# Nanobody variants against a ketosteroid isomerase-like protein

Target, a ketosteroid isomerase-like protein from Actinomycetes: MNRATEALFERYHAAWVGHDPDAIAGMHSVGSVFHVHTGQEPAHGREAIRQSAAHVFELVPDLGFEPVSLRVGEDYWVAEWKMTGTTSAGVPVEIDLVDVVSVEDGLVAGKQSYVDGAAMRAAMGG

Starting nanobody, numbered sequentially rather than by an antibody scheme: EVQLLESGGGEVQPGGSLRLSCAASGFTFSDYAMSWYRQAPGKQREWVSTILGAGATFYAESVKGRFTISRDNAKNTLYLQMSSLRAEDTAVYYCATQSTGYIDFRGGLGGAYWGQGTLVTVKP

The predicted pose of the binder on its target:
Amino acid sequence: MNRATEALFERYHAAWVGHDPDAIAGMHSVGSVFHVHTGQEPAHGREAIRQSAAHVFELVPDLGFEPVSLRVGEDYWVAEWKMTGTTSAGVPVEIDLVDVVSVEDGLVAGKQSYVDGAAMRAAMGG
Amino acid sequence: EVQLLESGGGEVQPGGSLRLSCAASGFTFSDYAMSWYRQAPGKQREWVSTILGAGATFYAESVKGRFTISRDNAKNTLYLQMSSLRAEDTAVYYCATQSTGYIDFRGGLGGAYWGQGTLVTVKP
């Protein structure tokens, strides 16, 4: 198991748990991509990534993650989560998701998030 | 040969504290994620907590804020500090290894190796 990549995973996850869009964006490389596969366009670059993360925290102010599985390689991780919380409209969030993350030069070069579409539509209306 | 030996179980009143230990041997301890699981009488085994080789920790929702997992890689020992104990925490607690490349927090694959368990009883 690559300890540097595992350490980055730890810091990156902590930034999501802490609802810190600036810290999240700072861990992405300049050309990084964050794509939540819900039919929306990917976020390219640190500023778009920061805005995307901030928007998620606005939609689910108490966003949390229950771990399901984790696989960490030298330059990637794959993490399955149950995303938890309550939307600002009061709808419970229980959404299965998997993150496929690539790492280059100690930074997140890309994050692809695949979600349970039925649960996402139930929680977010979309 | 891999061995995991739990200790520290016992009887405690509600609101009390216990510290569980798991002595590990037969493998490179620092390379493995380590987990605690528990099984109450008549129930299925459930995941309690995991600590990765780099030190990241994860907790089941039912124990967050009350339990703390830690490891001492120099002593090949895993710990679980339990506080604010409740009747529903009564169970046999098991130490387990996880794969170095894959961690199943819900125990679907289980740990590669398991201890024999230590009983924690929280009196009603």
């Amino acid at each position: 198991m690559n300890r540097a990549t595992e350490a980055l995973f730890e810091r990156y996850h902590a930034a999501w748990v802490g609802h810190d869009p600036d810290a999240i964006a700072g861990m992405h490389s300049v050309g990084s991509v964050f794509h939540v596969h819900t039919g929306q366009e990917p976020a390219h670059g640190r500023e778009a990534i920061r805005q995307s993360a901030a928007h998620v925290f606005e939609l689910v102010p108490d966003l949390g993650f229950e771990p399901v599985s984790l696989r960490v390689g030298e330059d990637y991780w794959v993490a399955e989560w149950k995303m938890t919380g309550t939307t600002s409209a009061g709808v419970p969030v229980e959404i299965d998701l998997v993150d496929v993350v690539s790492v280059e030069d100690g930074l997140v070069a890309g994050k692809q998030s695949y979600v349970d579409g039925a649960a996402m539509r139930a929680a977010m209306g979309g | 040969e891999v061995q995991l030996l739990e200790s520290g179980g016992g009887e405690v009143q509600p609101g009390g504290s216990l510290r569980l230990s798991c002595a590990a041997s037969g493998f490179t301890f620092s390379d493995y994620a380590m987990s605690w699981y528990r099984q109450a009488p008549g129930k299925q085994r459930e995941w309690v907590s995991t600590i990765l080789g780099a030190g990241a920790t994860f907790y089941a929702e039912s124990v967050k804020g009350r339990f703390t997992i830690s490891r001492d890689n120099a002593k090949n020992t895993l710990y679980l500090q339990m506080s604010s104990l409740r009747a529903e925490d009564t169970a046999v607690y098991y130490c387990a290894t996880q794969s170095t490349g894959y961690i199943d927090f819900r125990g679907g694959l289980g740990g590669a190796y398991w201890g024999q368990g230590t009983l924690v009883t929280v009196k009603p």

All structures and outcomes here are computed predictions that no measurement has verified.

## CDR3 on the strand, CDR2 on the helix

Q: What does I103L do in the binder's CDR3?

A: Predicted affinity is about the same, so the starting design remains the parent sequence. Both isoleucine and leucine rest against target Leu70 and share a backbone hydrogen bond with it. Either hydrophobic shape appears to fit beside this strand.

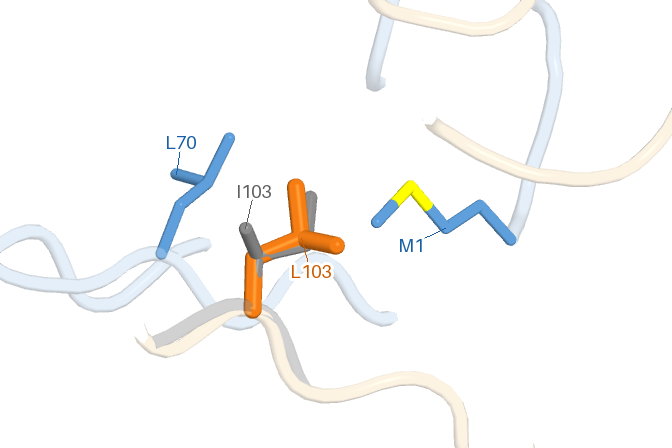
I103L beside target Met1 and Leu70, with the old side chain gray, the new one orange and target residues blue. Each close-up shows one of several predicted models, with close polar atoms joined by dashes; the text goes by what most predictions agree on, which may be fewer bonds.

Q: How does A54G, which removes a methyl group from CDR2, fare?

A: Predicted affinity rises, and A54G enters the parent sequence. Ala54 lies against target Glu6, whereas Gly54 makes a backbone hydrogen bond to target Glu10. Binder Gly53 loses its bond to target Glu6, and binder Gly101 gains a backbone bond with target Val72. Glycine's flexibility may let the loop settle differently on the helix.

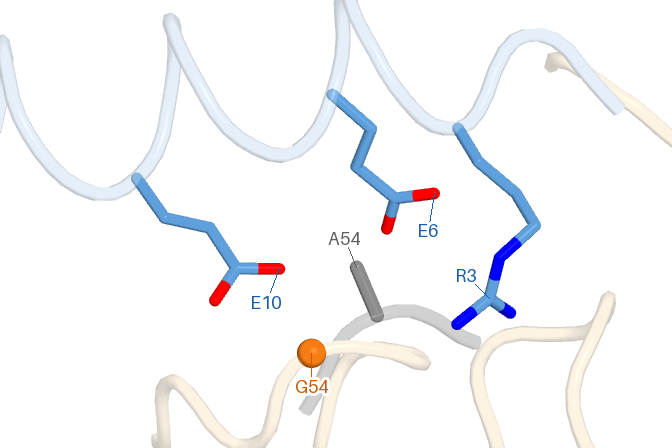
A54G near target Arg3, Glu6 and Glu10.

Q: What happens with G54A/Y102W, which restores the alanine and enlarges a CDR3 ring?

A: Predicted binding hardly changes, and the parent sequence stays. Binder Ala54 touches target Glu6 and bonds to it instead of Glu10. Trp102 keeps the tyrosine's contact with target Arg71 and also reaches Ser69 and Val78, while the binder's bond to target Val72 disappears. The larger ring might offset the loss of glycine, but it is not tested alone.

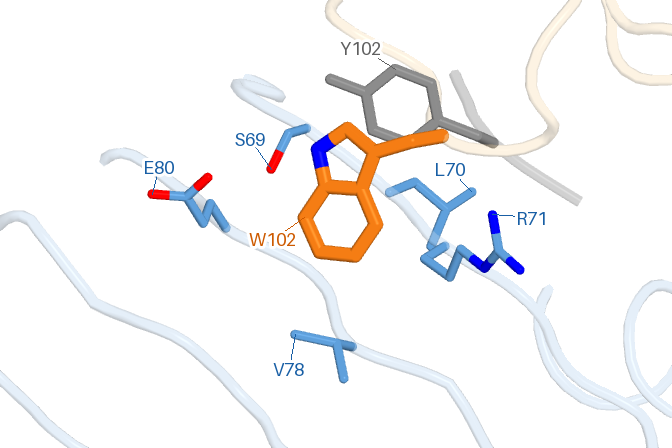
Y102W with target Ser69, Leu70, Arg71, Val78 and Glu80.

Q: What comes of G54E/G101S, replacing a glycine in each of these loops?

A: Predicted affinity holds level, and neither replacement is kept. Binder Glu54 retains the backbone bond to target Glu10, lies against Ala7 and Glu10, and forms a salt bridge with Arg3. Binder Ser101 preserves the bond to target Val72. The salt bridge may only just repay the cost of drawing charges away from water.

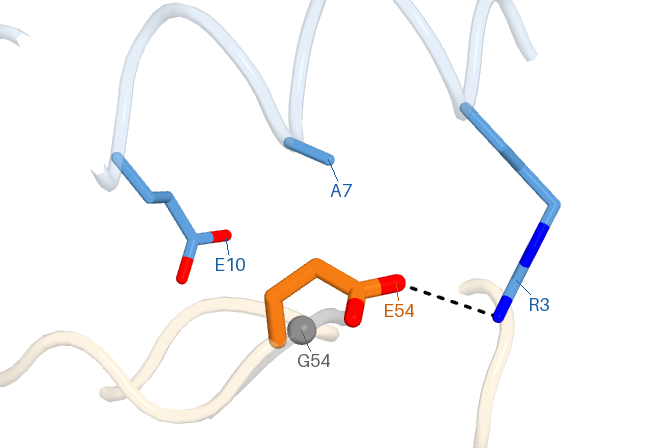
G54E with target Arg3, Ala7 and Glu10.

Q: What is the effect of A56K, a positive charge in CDR2?

A: Predicted binding is weaker, so Ala56 stays. The alanine touches target Glu10 and hydrogen-bonds to it through the backbone. Lysine keeps the touch but loses the bond, and no salt bridge appears despite the opposite charges. A small side chain probably lets the backbone approach more closely.

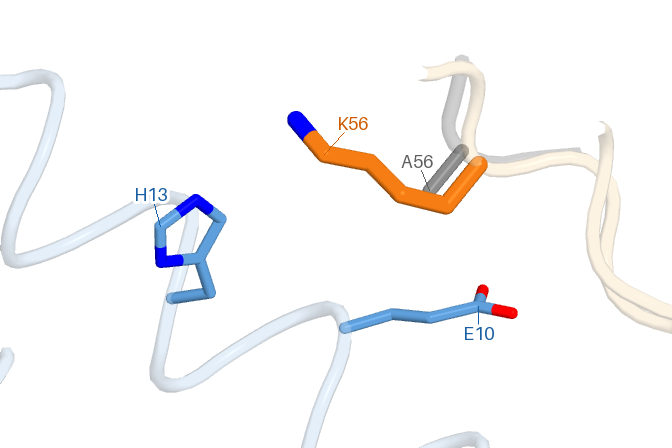
A56K beside target Glu10 and His13.

Q: How does CDR3 respond to G101L?

A: There is little change in predicted affinity, and Gly101 remains. Leucine gives up the backbone bond with target Val72 and only grazes Asn2, Leu70, Arg71 and Val72. Meanwhile, binder Gly55 gains a backbone bond to target Glu10, which may compensate.

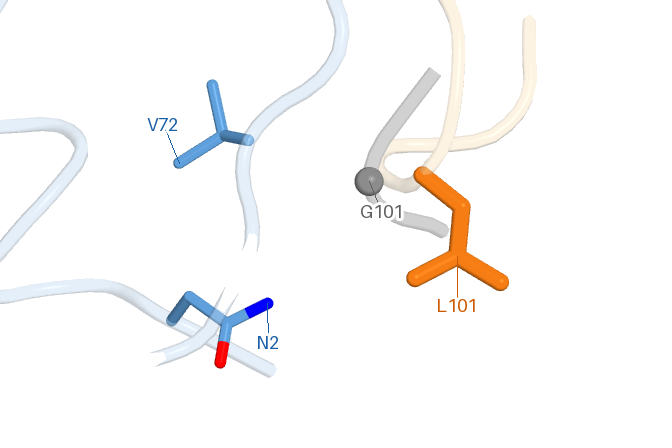
G101L near target Asn2 and Val72.

## The binder's aromatic residues and surrounding loops

Q: What follows from T100F/F105I in CDR3?

A: Predicted affinity falls, and the pair is dropped. Binder Phe100 reaches target Met1, where threonine has no lasting contact. Phe105 covers target Pro67, Val68 and Ser69, but Ile105 packs against only Pro67, though it keeps the backbone bond with Val68. The binder's bond to target Val72 also goes. Losing the broad ring is a plausible cause, although this round cannot separate the replacements.

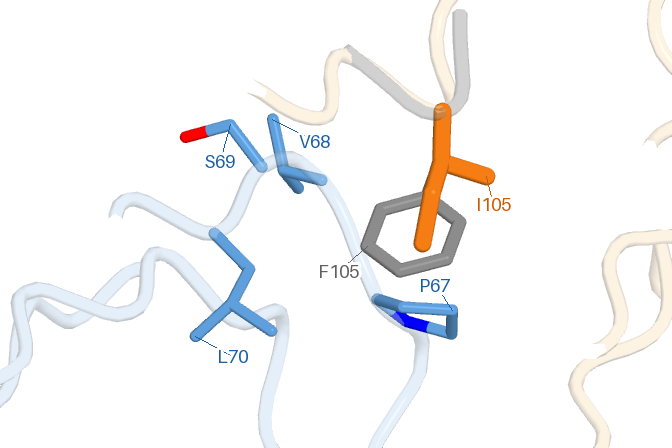
F105I with target Pro67, Val68, Ser69 and Leu70.

Q: What does F58Q do in CDR2?

A: Predicted binding is much weaker, and the parent sequence keeps Phe58. Its ring nestles against target His13, Pro67 and Trp81, which glutamine merely brushes. Binder Leu52 also shifts from target Phe9 and Glu10 to Glu6. This patch of rings, where helix meets sheet, seems to need a broad nonpolar partner that a flexible amide cannot imitate.

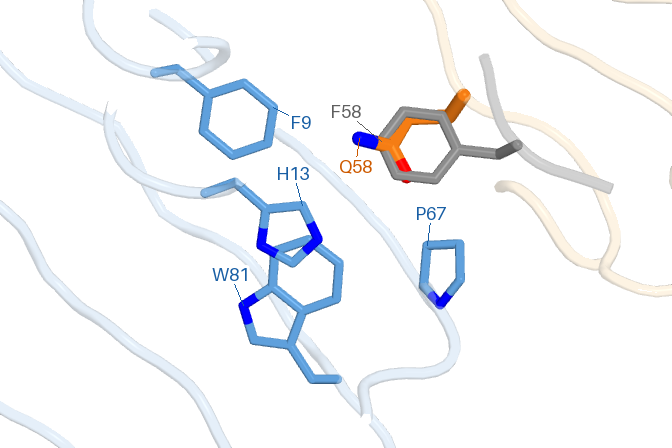
F58Q among target Phe9, His13, Pro67 and Trp81.

Q: How does Y32L/G55K, spanning CDR1 and CDR2, compare?

A: Predicted affinity is essentially unchanged, and the pair is not adopted. Binder position 32 has no persistent target contact as tyrosine or leucine, and position 55 only skims target Glu10 as glycine or lysine. Such marginal involvement may explain the tolerance.

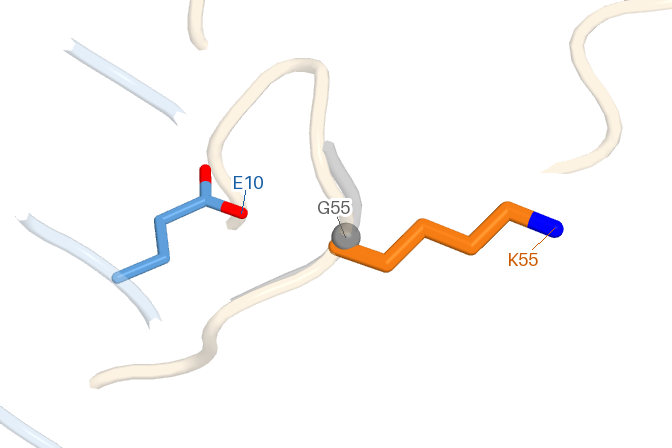
G55K near target Glu10.

Q: What happens when F105Y adds a hydroxyl to a CDR3 ring?

A: Predicted affinity falls, so Phe105 stays. Tyrosine meets the same target residues, Pro67, Val68 and Ser69, and keeps the backbone bond with Val68, while binder Leu52 adds contact with target Glu6. These contacts do not explain the decline. One possibility is that the hydroxyl is partly buried without a partner.

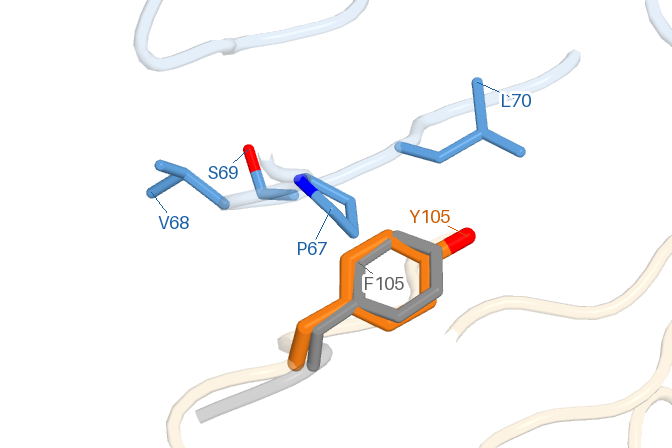
F105Y with target Pro67, Val68, Ser69 and Leu70.

Q: What is the result of L52D/D104E, in CDR2 and CDR3?

A: Predicted affinity falls sharply, and both replacements are discarded. In the parent sequence, Leu52 leans on target Phe9 and Glu10, while binder Asp104 scarcely reaches target Val68. The variant cannot be placed reliably on the target, so its contacts are unknown. Exchanging a hydrophobic side chain for a negative charge near target Glu6 and Glu10 is a likely problem, but D104E may contribute.

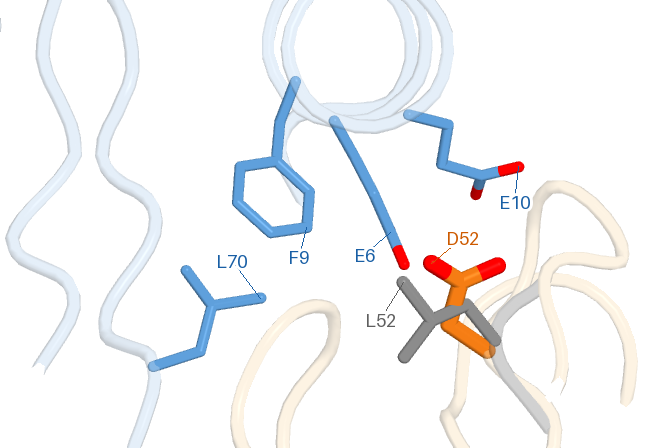
L52D, laid onto the parent sequence's pose, with target Glu6, Phe9, Glu10 and Leu70.

## Loop backbones and the margins of the interface

Q: What does G101P, which stiffens the CDR3 backbone, do?

A: Predicted binding is about as strong as before, and glycine is retained. Proline loses the bond with target Val72 and makes only glancing contact with Leu70 and Arg71. Binder Leu52 trades target Glu10 for Glu6 and Leu70. As with G101L, the Val72 bond appears dispensable.

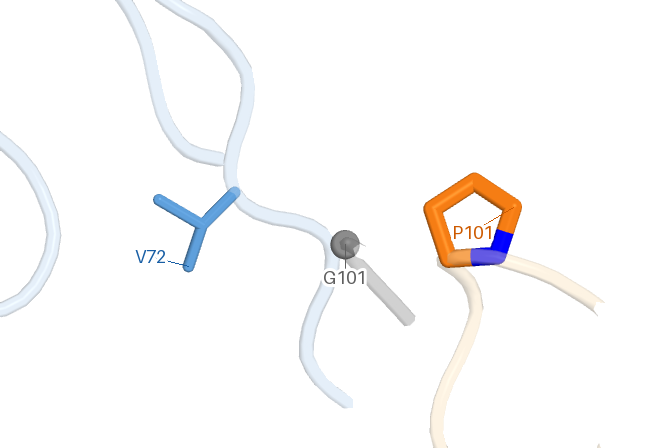
G101P beside target Val72.

Q: How does G53T/G107T, placing threonines in CDR2 and CDR3, fare?

A: Predicted binding is much stronger, and both replacements join the parent sequence. Binder position 53 only lightly touches target Glu6 and Glu10 before and after, and binder position 107 has no stable contact either way. Binder Gly55 gains a backbone bond to target Glu10, but that bond also appears in rounds with no gain. The contacts therefore explain little, though either threonine might steady its loop.

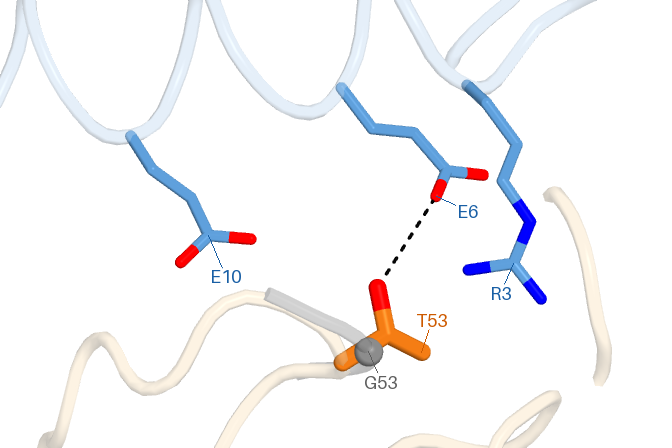
G53T near target Arg3, Glu6 and Glu10.

Q: What happens when T107S trims the new CDR3 threonine?

A: Predicted affinity barely moves, and Thr107 stays. Neither residue engages the target consistently, although binder Arg106 loses contact with target Val68. The methyl group at 107 seems unimportant, which still leaves open which threonine drives the preceding gain.

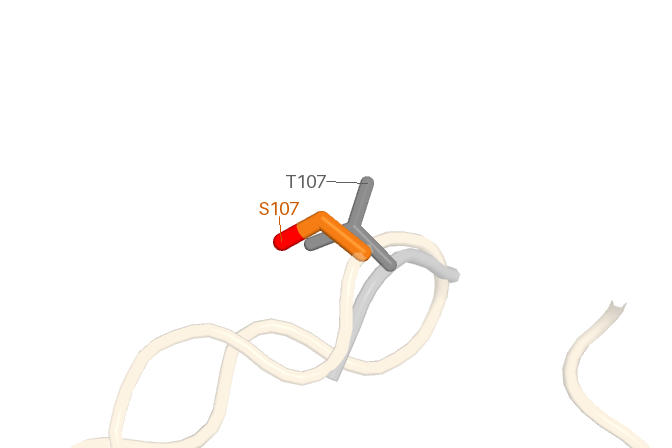
T107S, with no target residue close enough to draw.

Q: What is the effect of G111V, further along CDR3?

A: Predicted affinity rises, and Val111 becomes part of the parent sequence. Neither glycine nor valine holds a contact with the target, and binder Arg106 moves off target Val68, so the contacts do not account for the gain. Valine may support the loop's shape from within the binder.

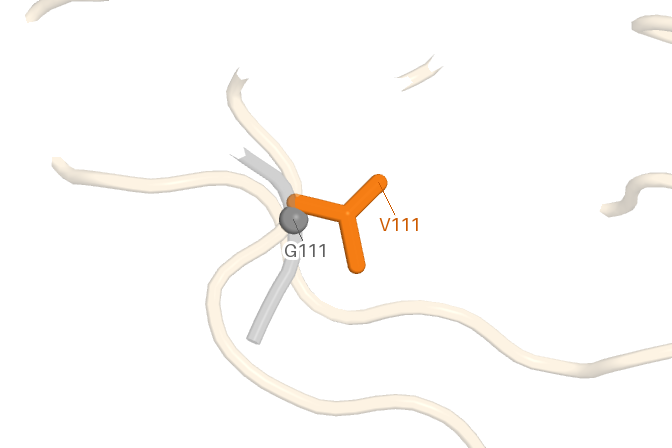
G111V, with no target residue near enough to show.

Q: What comes of shortening a CDR3 side chain with I103V?

A: Predicted binding is weaker, so Ile103 is kept. The backbone bond with target Leu70 persists, and binder Phe58 and Arg106 even gain contacts with target Phe9 and Val68, respectively. The contacts offer no clear cause. Since leucine is tolerated in an earlier parent sequence, side-chain size may matter here.

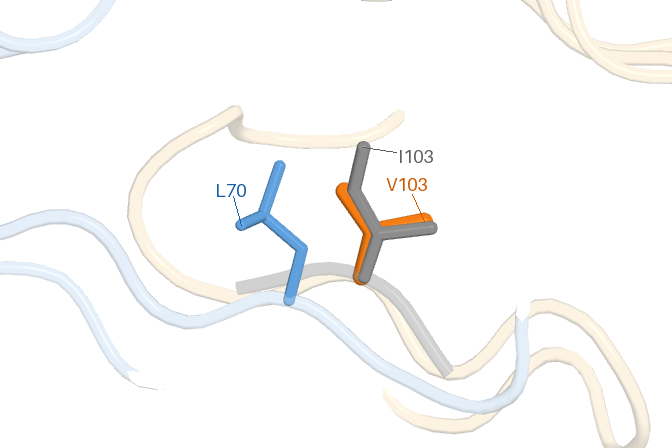
I103V beside target Leu70.

## The whole interface

The best design carries G53T/A54G/G107T/G111V, and its predicted binding is much stronger than that of the start.

Final sequence: EVQLLESGGGEVQPGGSLRLSCAASGFTFSDYAMSWYRQAPGKQREWVSTILTGGATFYAESVKGRFTISRDNAKNTLYLQMSSLRAEDTAVYYCATQSTGYIDFRTGLGVAYWGQGTLVTVKP

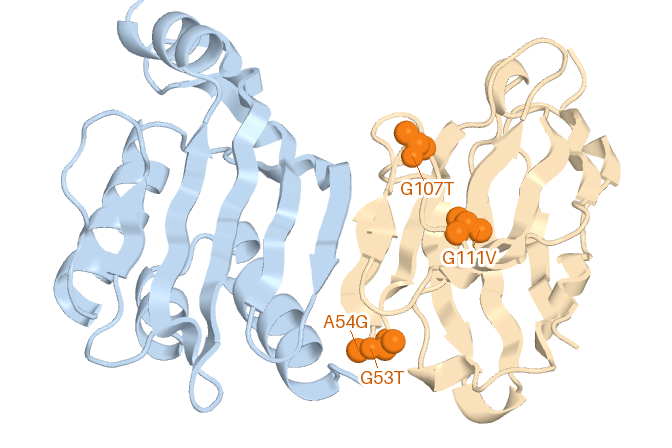
The final complex, with the target pale blue, the binder pale orange and side chains that differ from the start as orange spheres.

In this confidently modelled interface, CDR2 holds the target's helix. Binder Thr53 hydrogen-bonds to target Glu6, and the backbones of binder Gly54, Gly55 and Ala56 bond to target Glu10. In CDR3, Gly101, Ile103 and Phe105 pair backbone to backbone with target Val72, Leu70 and Val68. Binder Asp31 and Arg106 form salt bridges with target Arg3 and Glu66, though neither is varied.

The predictions favor a binder with phenylalanine at 58 and 105 around target Pro67, hydrophobic leucine at 52, small residues at 54 and 56, and isoleucine or leucine at 103. They also favor threonines at 53 and 107 together and valine at 111, possibly for loop shape, while position 101 is permissive. They argue against glutamine at 58, lysine at 56, valine at 103 and tyrosine at 105. Less certainly, because the evidence comes from paired replacements, they also argue against an acid at 52 or the loss of the ring at 105.